The target is a histidine triad (HIT) protein, from a family known for binding and hydrolysing nucleotides. Its site combines a helical face, an exposed strand edge and nearby loops.

Target sequence: MTSKSAPSSDCLFCRIVRGEIPSTPLGQSDDTLIIQDIAPQAPFHALVIPRRHAADIGEFMKGETAPSELSDLFSTALALVEDRGIDRKGYRLVVNTGRDGGQTVGHLHFHLLAGRPMGWPPG

The 66-residue starting minibinder: GDEEFLELIRRLAELMIDFFAERGYRVKLFIREINPDGDDRSFTLELFVKRAEDPSSPEVEIEVRR

Folding the sequences together gives this model.
């Protein structure tokens, strides 16, 4: 089974990853781009975006390279939060799937949230 | 079906927990399934990560809610 996803020519995040839409990266690697969310829900709110297109986490995980790409994604996010001193107070990584789950862009991304107290359990 | 969803969640949770816990972070994982009986199954997965106060005693907590 191969990882297949929607055509990338219509995808906002693909265009950002390819540089067709300008962005100011907060962090990046060969497989990951991190940018600031334009409508932040926390004092620190970034989007952690794998460069490979998949509509959601379920489709992404079907790819043979998904484990290494996610390890790279987590490493890139970790480097950013450590550089900013966020890791000591805590942060949250969130992935939403489906429109009712809060996913509004059809390209896998994680939300990185920090800078305020966040309850447990979430909700 | 349910088996595919549960396997996805298990694989993702293992990858996230293994990555951060092995590096001395305290992790708490929360998963909420939305529309489990619907045509377009969706969910939210949230991972709280914080440096462990004692790196030799990392903590892992998992909660699943439907």
């Amino acid at each position: 089974m191969t990882s297949k996803s929607a055509p990338s020519s219509d995808c906002l995040f693909c265009r950002i990853v390819r540089g067709e839409i300008p962005s100011t990266p907060l962090g990046q690697s060969d497989d990951t781009l991190i940018i600031q969310d334009i409508a932040p829900q926390a004092p620190f709110h970034a989007l952690v975006i794998p460069r490979r297109h998949a509509a959601d986490i379920g489709e992404f995980m079907k790819g043979e390279t998904a484990p290494s790409e996610l390890s790279d994604l987590f490493s890139t996010a970790l480097a950013l939060v450590e550089d900013r001193g966020i890791d000591r107070k805590g942060y949250r990584l969130v992935v939403n799937t489906g429109r009712d789950g809060g996913q509004t862009v059809g390209h896998l991304h994680f939300h990185l949230l920090a800078g305020r107290p966040m309850g447990w359990p979430p909700g | 079906g349910d088996e595919e969803f549960l396997e996805l969640i298990r694989r993702l949770a293992e990858l996230m927990i293994d990555f951060f816990a092995e590096r001395g972070y305290r992790v708490k994982l929360f998963i909420r399934e939305i529309n489990p009986d619907g045509d377009d199954r969706s969910f939210t997965l949230e991972l709280f990560v914080k440096r462990a106060e004692d790196p030799s005693s990392p903590e892992v907590e998992i909660e699943v809610r439907r």

Every structure here, like every gain, loss or lack of effect, is a computational estimate and not a measurement. The binder lays its first helix on the helical face and pairs its second strand with the target's strand edge. Changes are always in the binder, and three-letter names refer to the target unless stated otherwise. Each variant is built on the best design so far, the reference.

What happens if we change leucine 15 to tryptophan, valine 49 to tyrosine and arginine 51 to asparagine? The helix leucine rests on Met61 and Pro67; in the second strand, the valine pairs with Tyr91 and the arginine holds Asp87 by backbone and salt bridge. The variant is a far poorer predicted binder. The tryptophan shifts to Leu70, Ser71 and Phe74, the tyrosine touches Tyr91 and Leu93 without the backbone bond, and the asparagine finds no steady partner. Frayed strand pairing may be responsible.

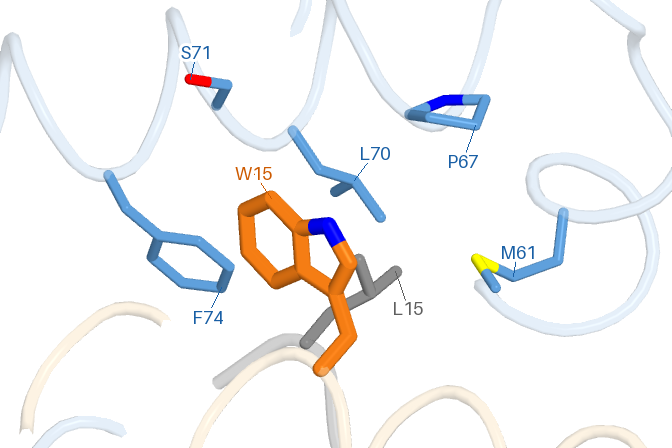
Leucine 15 to tryptophan beside Met61, Pro67, Leu70, Ser71 and Phe74, with the old side chain gray, the new orange and the target blue. Dashes in these pictures mark polar contacts in a single prediction; the discussion ignores those that don't recur across predictions.

How about methionine 16 to arginine with glutamate 61 to isoleucine? The helix methionine lies against Phe74 and Phe110, while the third-strand glutamate grazes Trp120. Predicted binding is much poorer, and the binder cannot be placed reliably. Burying a charge among aromatic rings is the likelier cause.

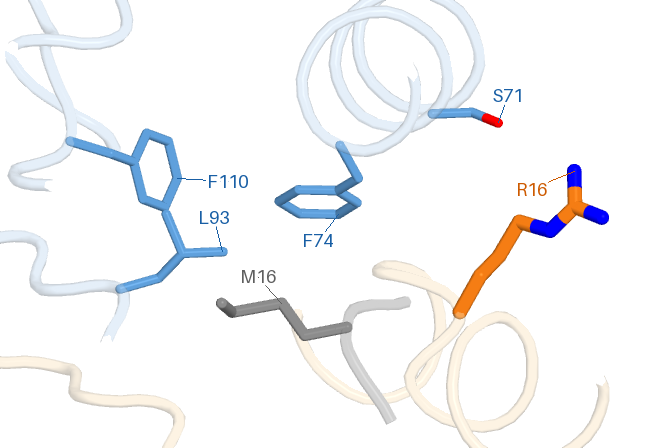
Methionine 16 to arginine, overlaid on the reference pose, near Ser71, Phe74, Leu93 and Phe110.

What follows from leucine 15 to tyrosine and isoleucine 34 to threonine? The leucine touches Met61 and Pro67, and the loop isoleucine touches Asp100. Predicted binding is about the same. The tyrosine keeps both partners, so a ring can apparently fit here, and the threonine only brushes Asp100 and Gly101.

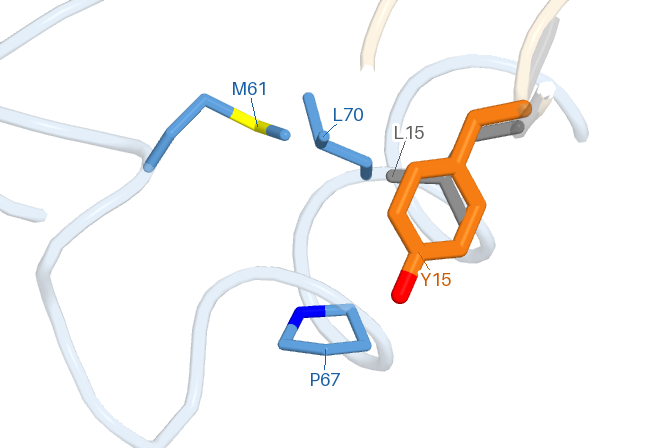
Leucine 15 to tyrosine beside Met61, Pro67 and Leu70.

What of leucine 29 to arginine alone, at a first-strand position that hardly reaches Trp120? This is a far poorer predicted binder, with no dependable placement. Target contacts do not explain it; perhaps the leucine supports the binder's own fold.

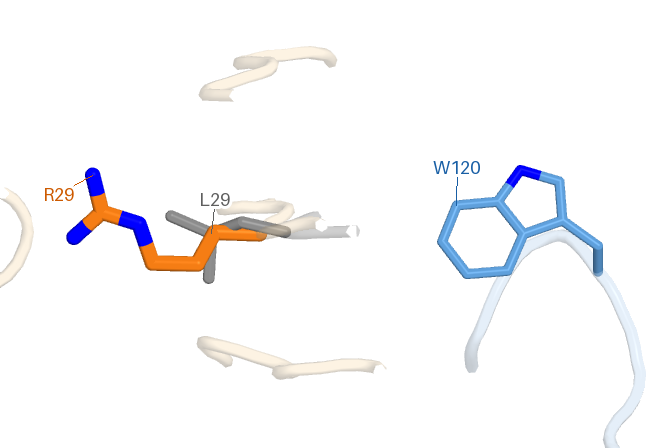
Leucine 29 to arginine near Trp120.

How does leucine 12 to phenylalanine fare, where the helix meets Ile57? The variant is an equally good predicted binder. The ring also reaches Met61, Leu70 and Phe110, but the second strand loses a hydrogen bond to Asn96 and packing against Val95. These effects may cancel.

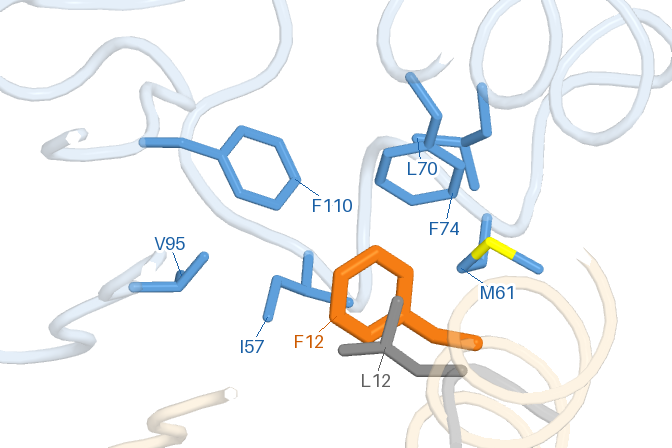
Leucine 12 to phenylalanine among Ile57, Met61, Leu70 and Phe110.

What if the second strand takes serine 42 to aspartate, phenylalanine 48 to aspartate and lysine 50 to valine? The serine skims the region around Asp100, the phenylalanine touches Gly90 and Trp120, and the lysine lies along Arg88 to Gly90. Predicted binding hardly moves. Aspartate 48 forms a salt bridge with Arg92, and the valine keeps only Gly90. Aspartate 42 bonds to the backbone of Asp100 but sits near its negative charge, possibly offsetting any gain.

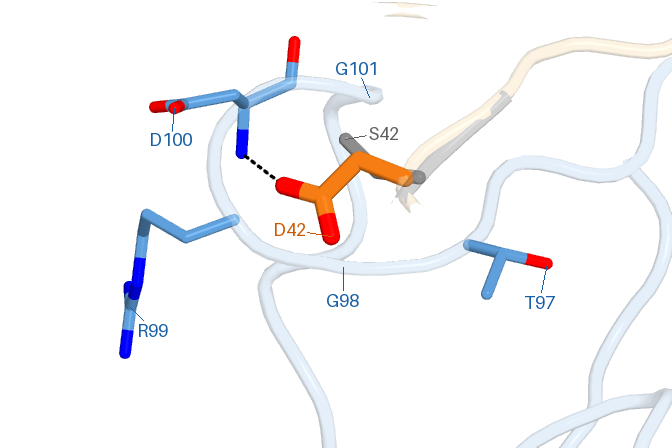
Serine 42 to aspartate beside Thr97 through Gly101.

What comes of methionine 16 to phenylalanine, leucine 29 to arginine and phenylalanine 48 to leucine? The first contacts Phe74 and Phe110, the second grazes Trp120, and the third meets Gly90 and Trp120. A much poorer predicted binder results, without a settled placement. Arginine 29 did that alone, so we learn little about its companions.

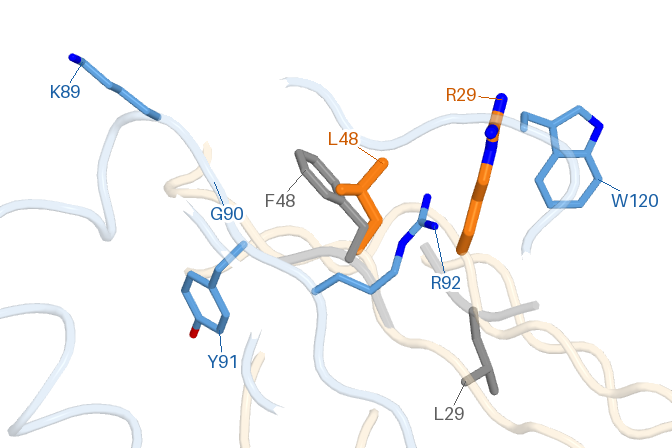
Phenylalanine 48 to leucine and leucine 29 to arginine, with Gly90, Arg92 and Trp120.

And leucine 12 to isoleucine, leucine 45 to phenylalanine and leucine 47 to lysine? Leucine 12 touches Ile57, while the two strand leucines make backbone bonds with Val95 and Leu93. Predicted binding is far poorer, and the docking is uncertain. A charge or a bulky ring may fit badly beside those hydrophobic residues, though no change is isolated.

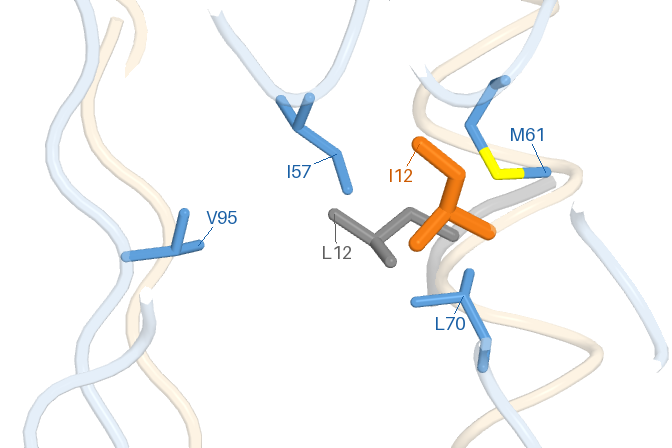
Leucine 12 to isoleucine among Ile57, Met61, Leu70 and Val95.

What about leucine 12 to methionine with leucine 47 to alanine? Again, the old partners are Ile57 and the backbone of Leu93. The variant is a better predicted binder and becomes the reference. The methionine spans Ile57, Met61, Leu70 and Phe110, and the alanine keeps the backbone bond. The binder's Phe5 gains packing as its Phe43 loses some. Phenylalanine 12 reached the same patch without benefit, so methionine's flexibility, room freed by the alanine, or both may matter.

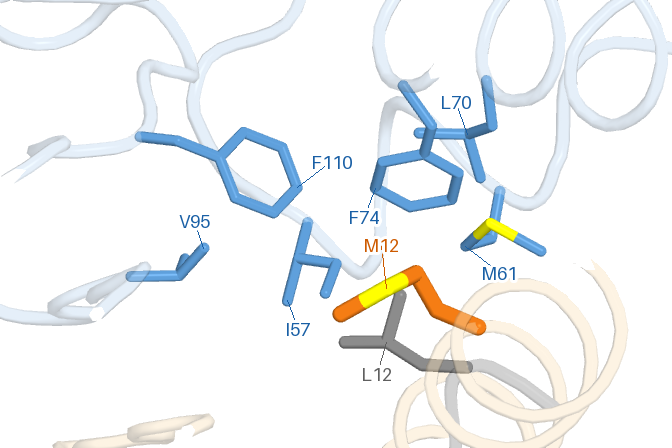
Leucine 12 to methionine among Ile57, Met61, Leu70 and Phe110.

Where do isoleucine 34 to methionine and lysine 50 to valine take us? The isoleucine rests on Asp100, the lysine on Arg88 to Gly90. This is neither a better nor a poorer predicted binder. The methionine retains Asp100 and the valine scarcely reaches Gly90, suggesting that the lysine's contacts contribute little.

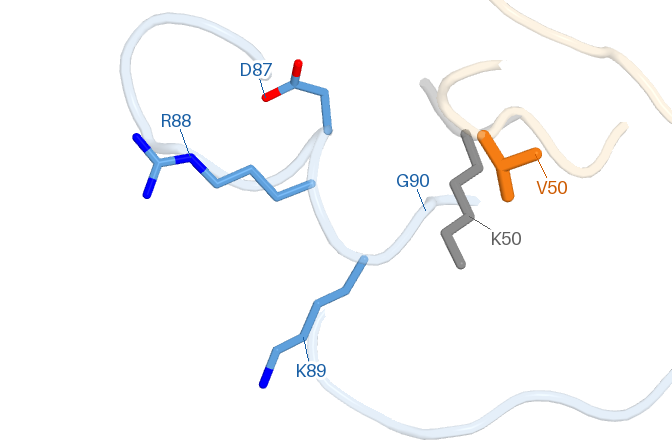
Lysine 50 to valine beside Asp87 through Gly90.

What do arginine 11 to isoleucine and isoleucine 34 to glutamine do? The helix arginine leans on Met61, the loop isoleucine on Asp100. Predicted binding stays level. Both contacts survive and the glutamine adds Gly101, so these positions seem tolerant.

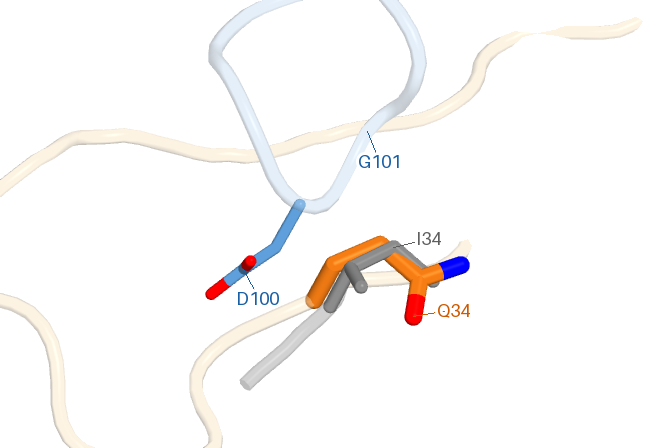
Isoleucine 34 to glutamine beside Asp100 and Gly101.

What if we combine lysine 28 to arginine, phenylalanine 30 to glutamine and phenylalanine 48 to aspartate? All three strand residues touch Trp120; position 30 also meets Pro121 and Pro122, and position 48 meets Gly90 and Tyr91. We get a better predicted binder, and all three changes carry forward. Each still touches Trp120, the glutamine keeps Pro122, and the aspartate forms a salt bridge with Arg92. That pairing plausibly helps, but it appeared earlier without a net gain, so it cannot take sole credit.

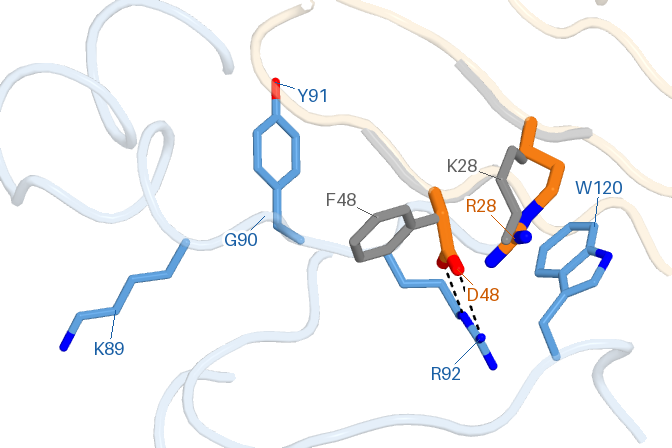
Phenylalanine 48 to aspartate and lysine 28 to arginine, with Gly90, Tyr91, Arg92 and Trp120.

How do methionine 16 to histidine and asparagine 35 to histidine compare? The methionine now contacts Phe74, Leu93 and Phe110, and the loop asparagine hydrogen-bonds to Asp100. The pair makes a poorer predicted binder. Histidine 35 preserves that bond, but histidine 16 keeps only Phe74, which points to lost hydrophobic packing.

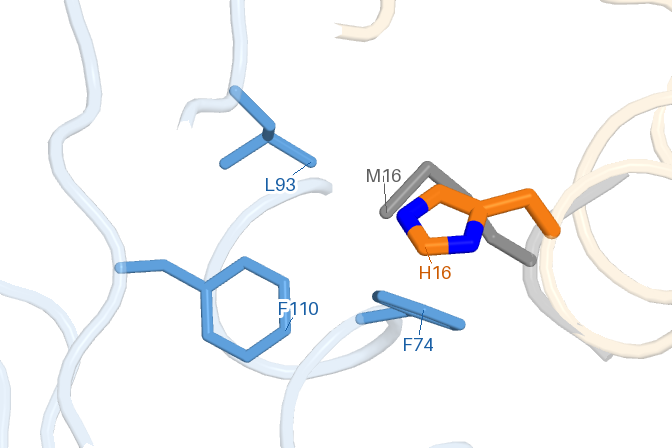
Methionine 16 to histidine beside Phe74, Leu93 and Phe110.

What should we expect from arginine 41 to valine, at a loop position that just brushes Thr97 and Gly98? It gives a better predicted binder, our new reference. The valine touches them just as lightly, while the binder's Met16 loses Phe110 and its Arg51 nears the like-charged Arg88. These contacts do not explain the gain.

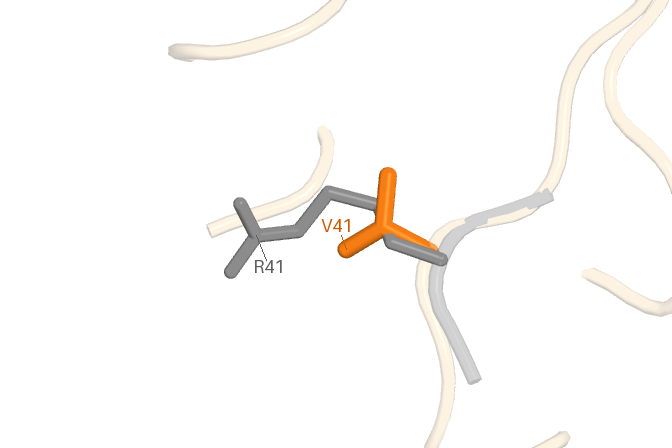
Arginine 41 to valine, with no target residue close enough to draw.

What happens with arginine 11 to alanine, methionine 16 to glutamine and tyrosine 25 to isoleucine? The arginine touches Met61, and the methionine Phe74 and Leu93; the first-strand tyrosine lies on Leu78 and hydrogen-bonds to Glu82 and Asp87. This variant is a far poorer predicted binder, with no trustworthy placement. Glutamine brings polarity to a hydrophobic patch and isoleucine lacks the tyrosine's hydroxyl, so either could contribute.

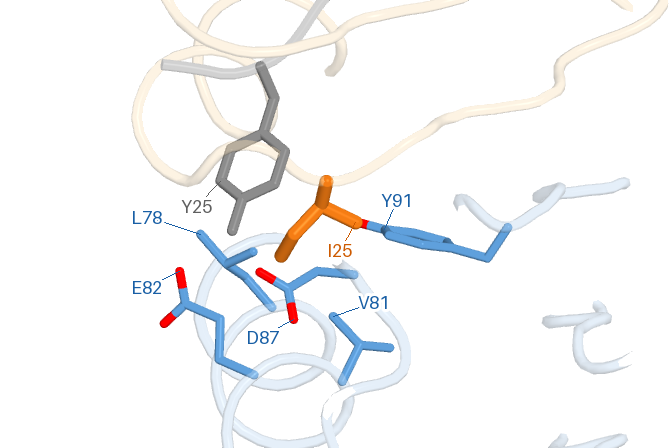
Tyrosine 25 to isoleucine, overlaid on the reference pose, near Leu78, Glu82, Asp87 and Tyr91.

And leucine 8 to arginine, where the helix covers Gly58, Met61 and Lys62? Predicted binding is essentially unchanged. The arginine keeps all three contacts despite the like charge of Lys62, perhaps because its long stem substitutes for leucine.

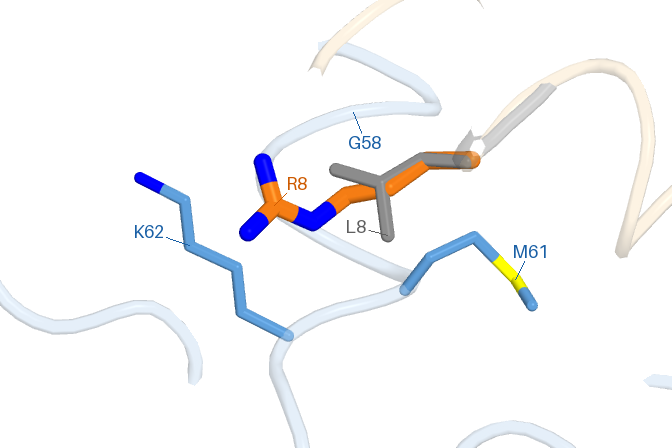
Leucine 8 to arginine beside Gly58, Met61 and Lys62.

The best design carries leucine 12 to methionine, lysine 28 to arginine, phenylalanine 30 to glutamine, arginine 41 to valine, leucine 47 to alanine and phenylalanine 48 to aspartate. It is a far better predicted binder than the start, with a confidently modelled interface.

Its sequence: GDEEFLELIRRMAELMIDFFAERGYRVRLQIREINPDGDDVSFTLEADVKRAEDPSSPEVEIEVRR

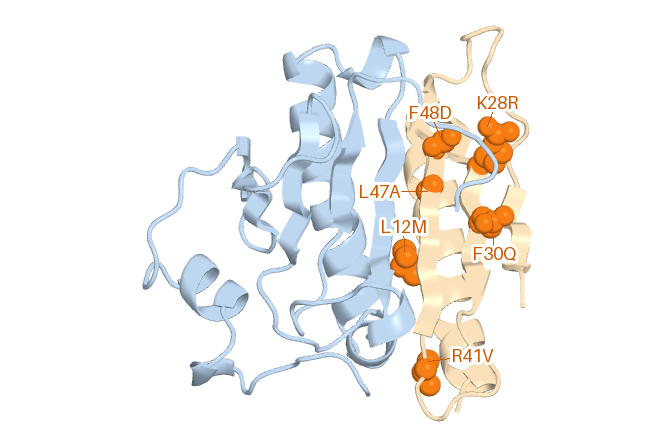
The final complex, with the target pale blue, the binder pale orange and the changed side chains as orange spheres.

What, then, does this target want? The predictions favor a hydrophobic helix face, with the binder's Met12, Met16, Phe19 and Phe20 covering the surface around Ile57, Leu70, Phe74 and Leu93. They favor backbone pairing from binder positions 43, 45, 47 and 49 to the target's strand edge, with alanine sufficient at 47. Around this core, the binder's Glu46 and Asp48 offer negative charge to Arg92, its Tyr25 and Arg51 engage the acidic patch at Glu82 and Asp87, and its long, polar Arg28 and Gln30 lie against Trp120.

Valine is preferred to arginine at binder position 41, while positions 8, 11, 34 and 50 tolerate some variety. The predictions argue directly against arginine at 29. Less certainly, because those changes came in groups, they disfavor polar residues at 16, lysine at 47, and losing the bonds made by positions 25, 49 and 51.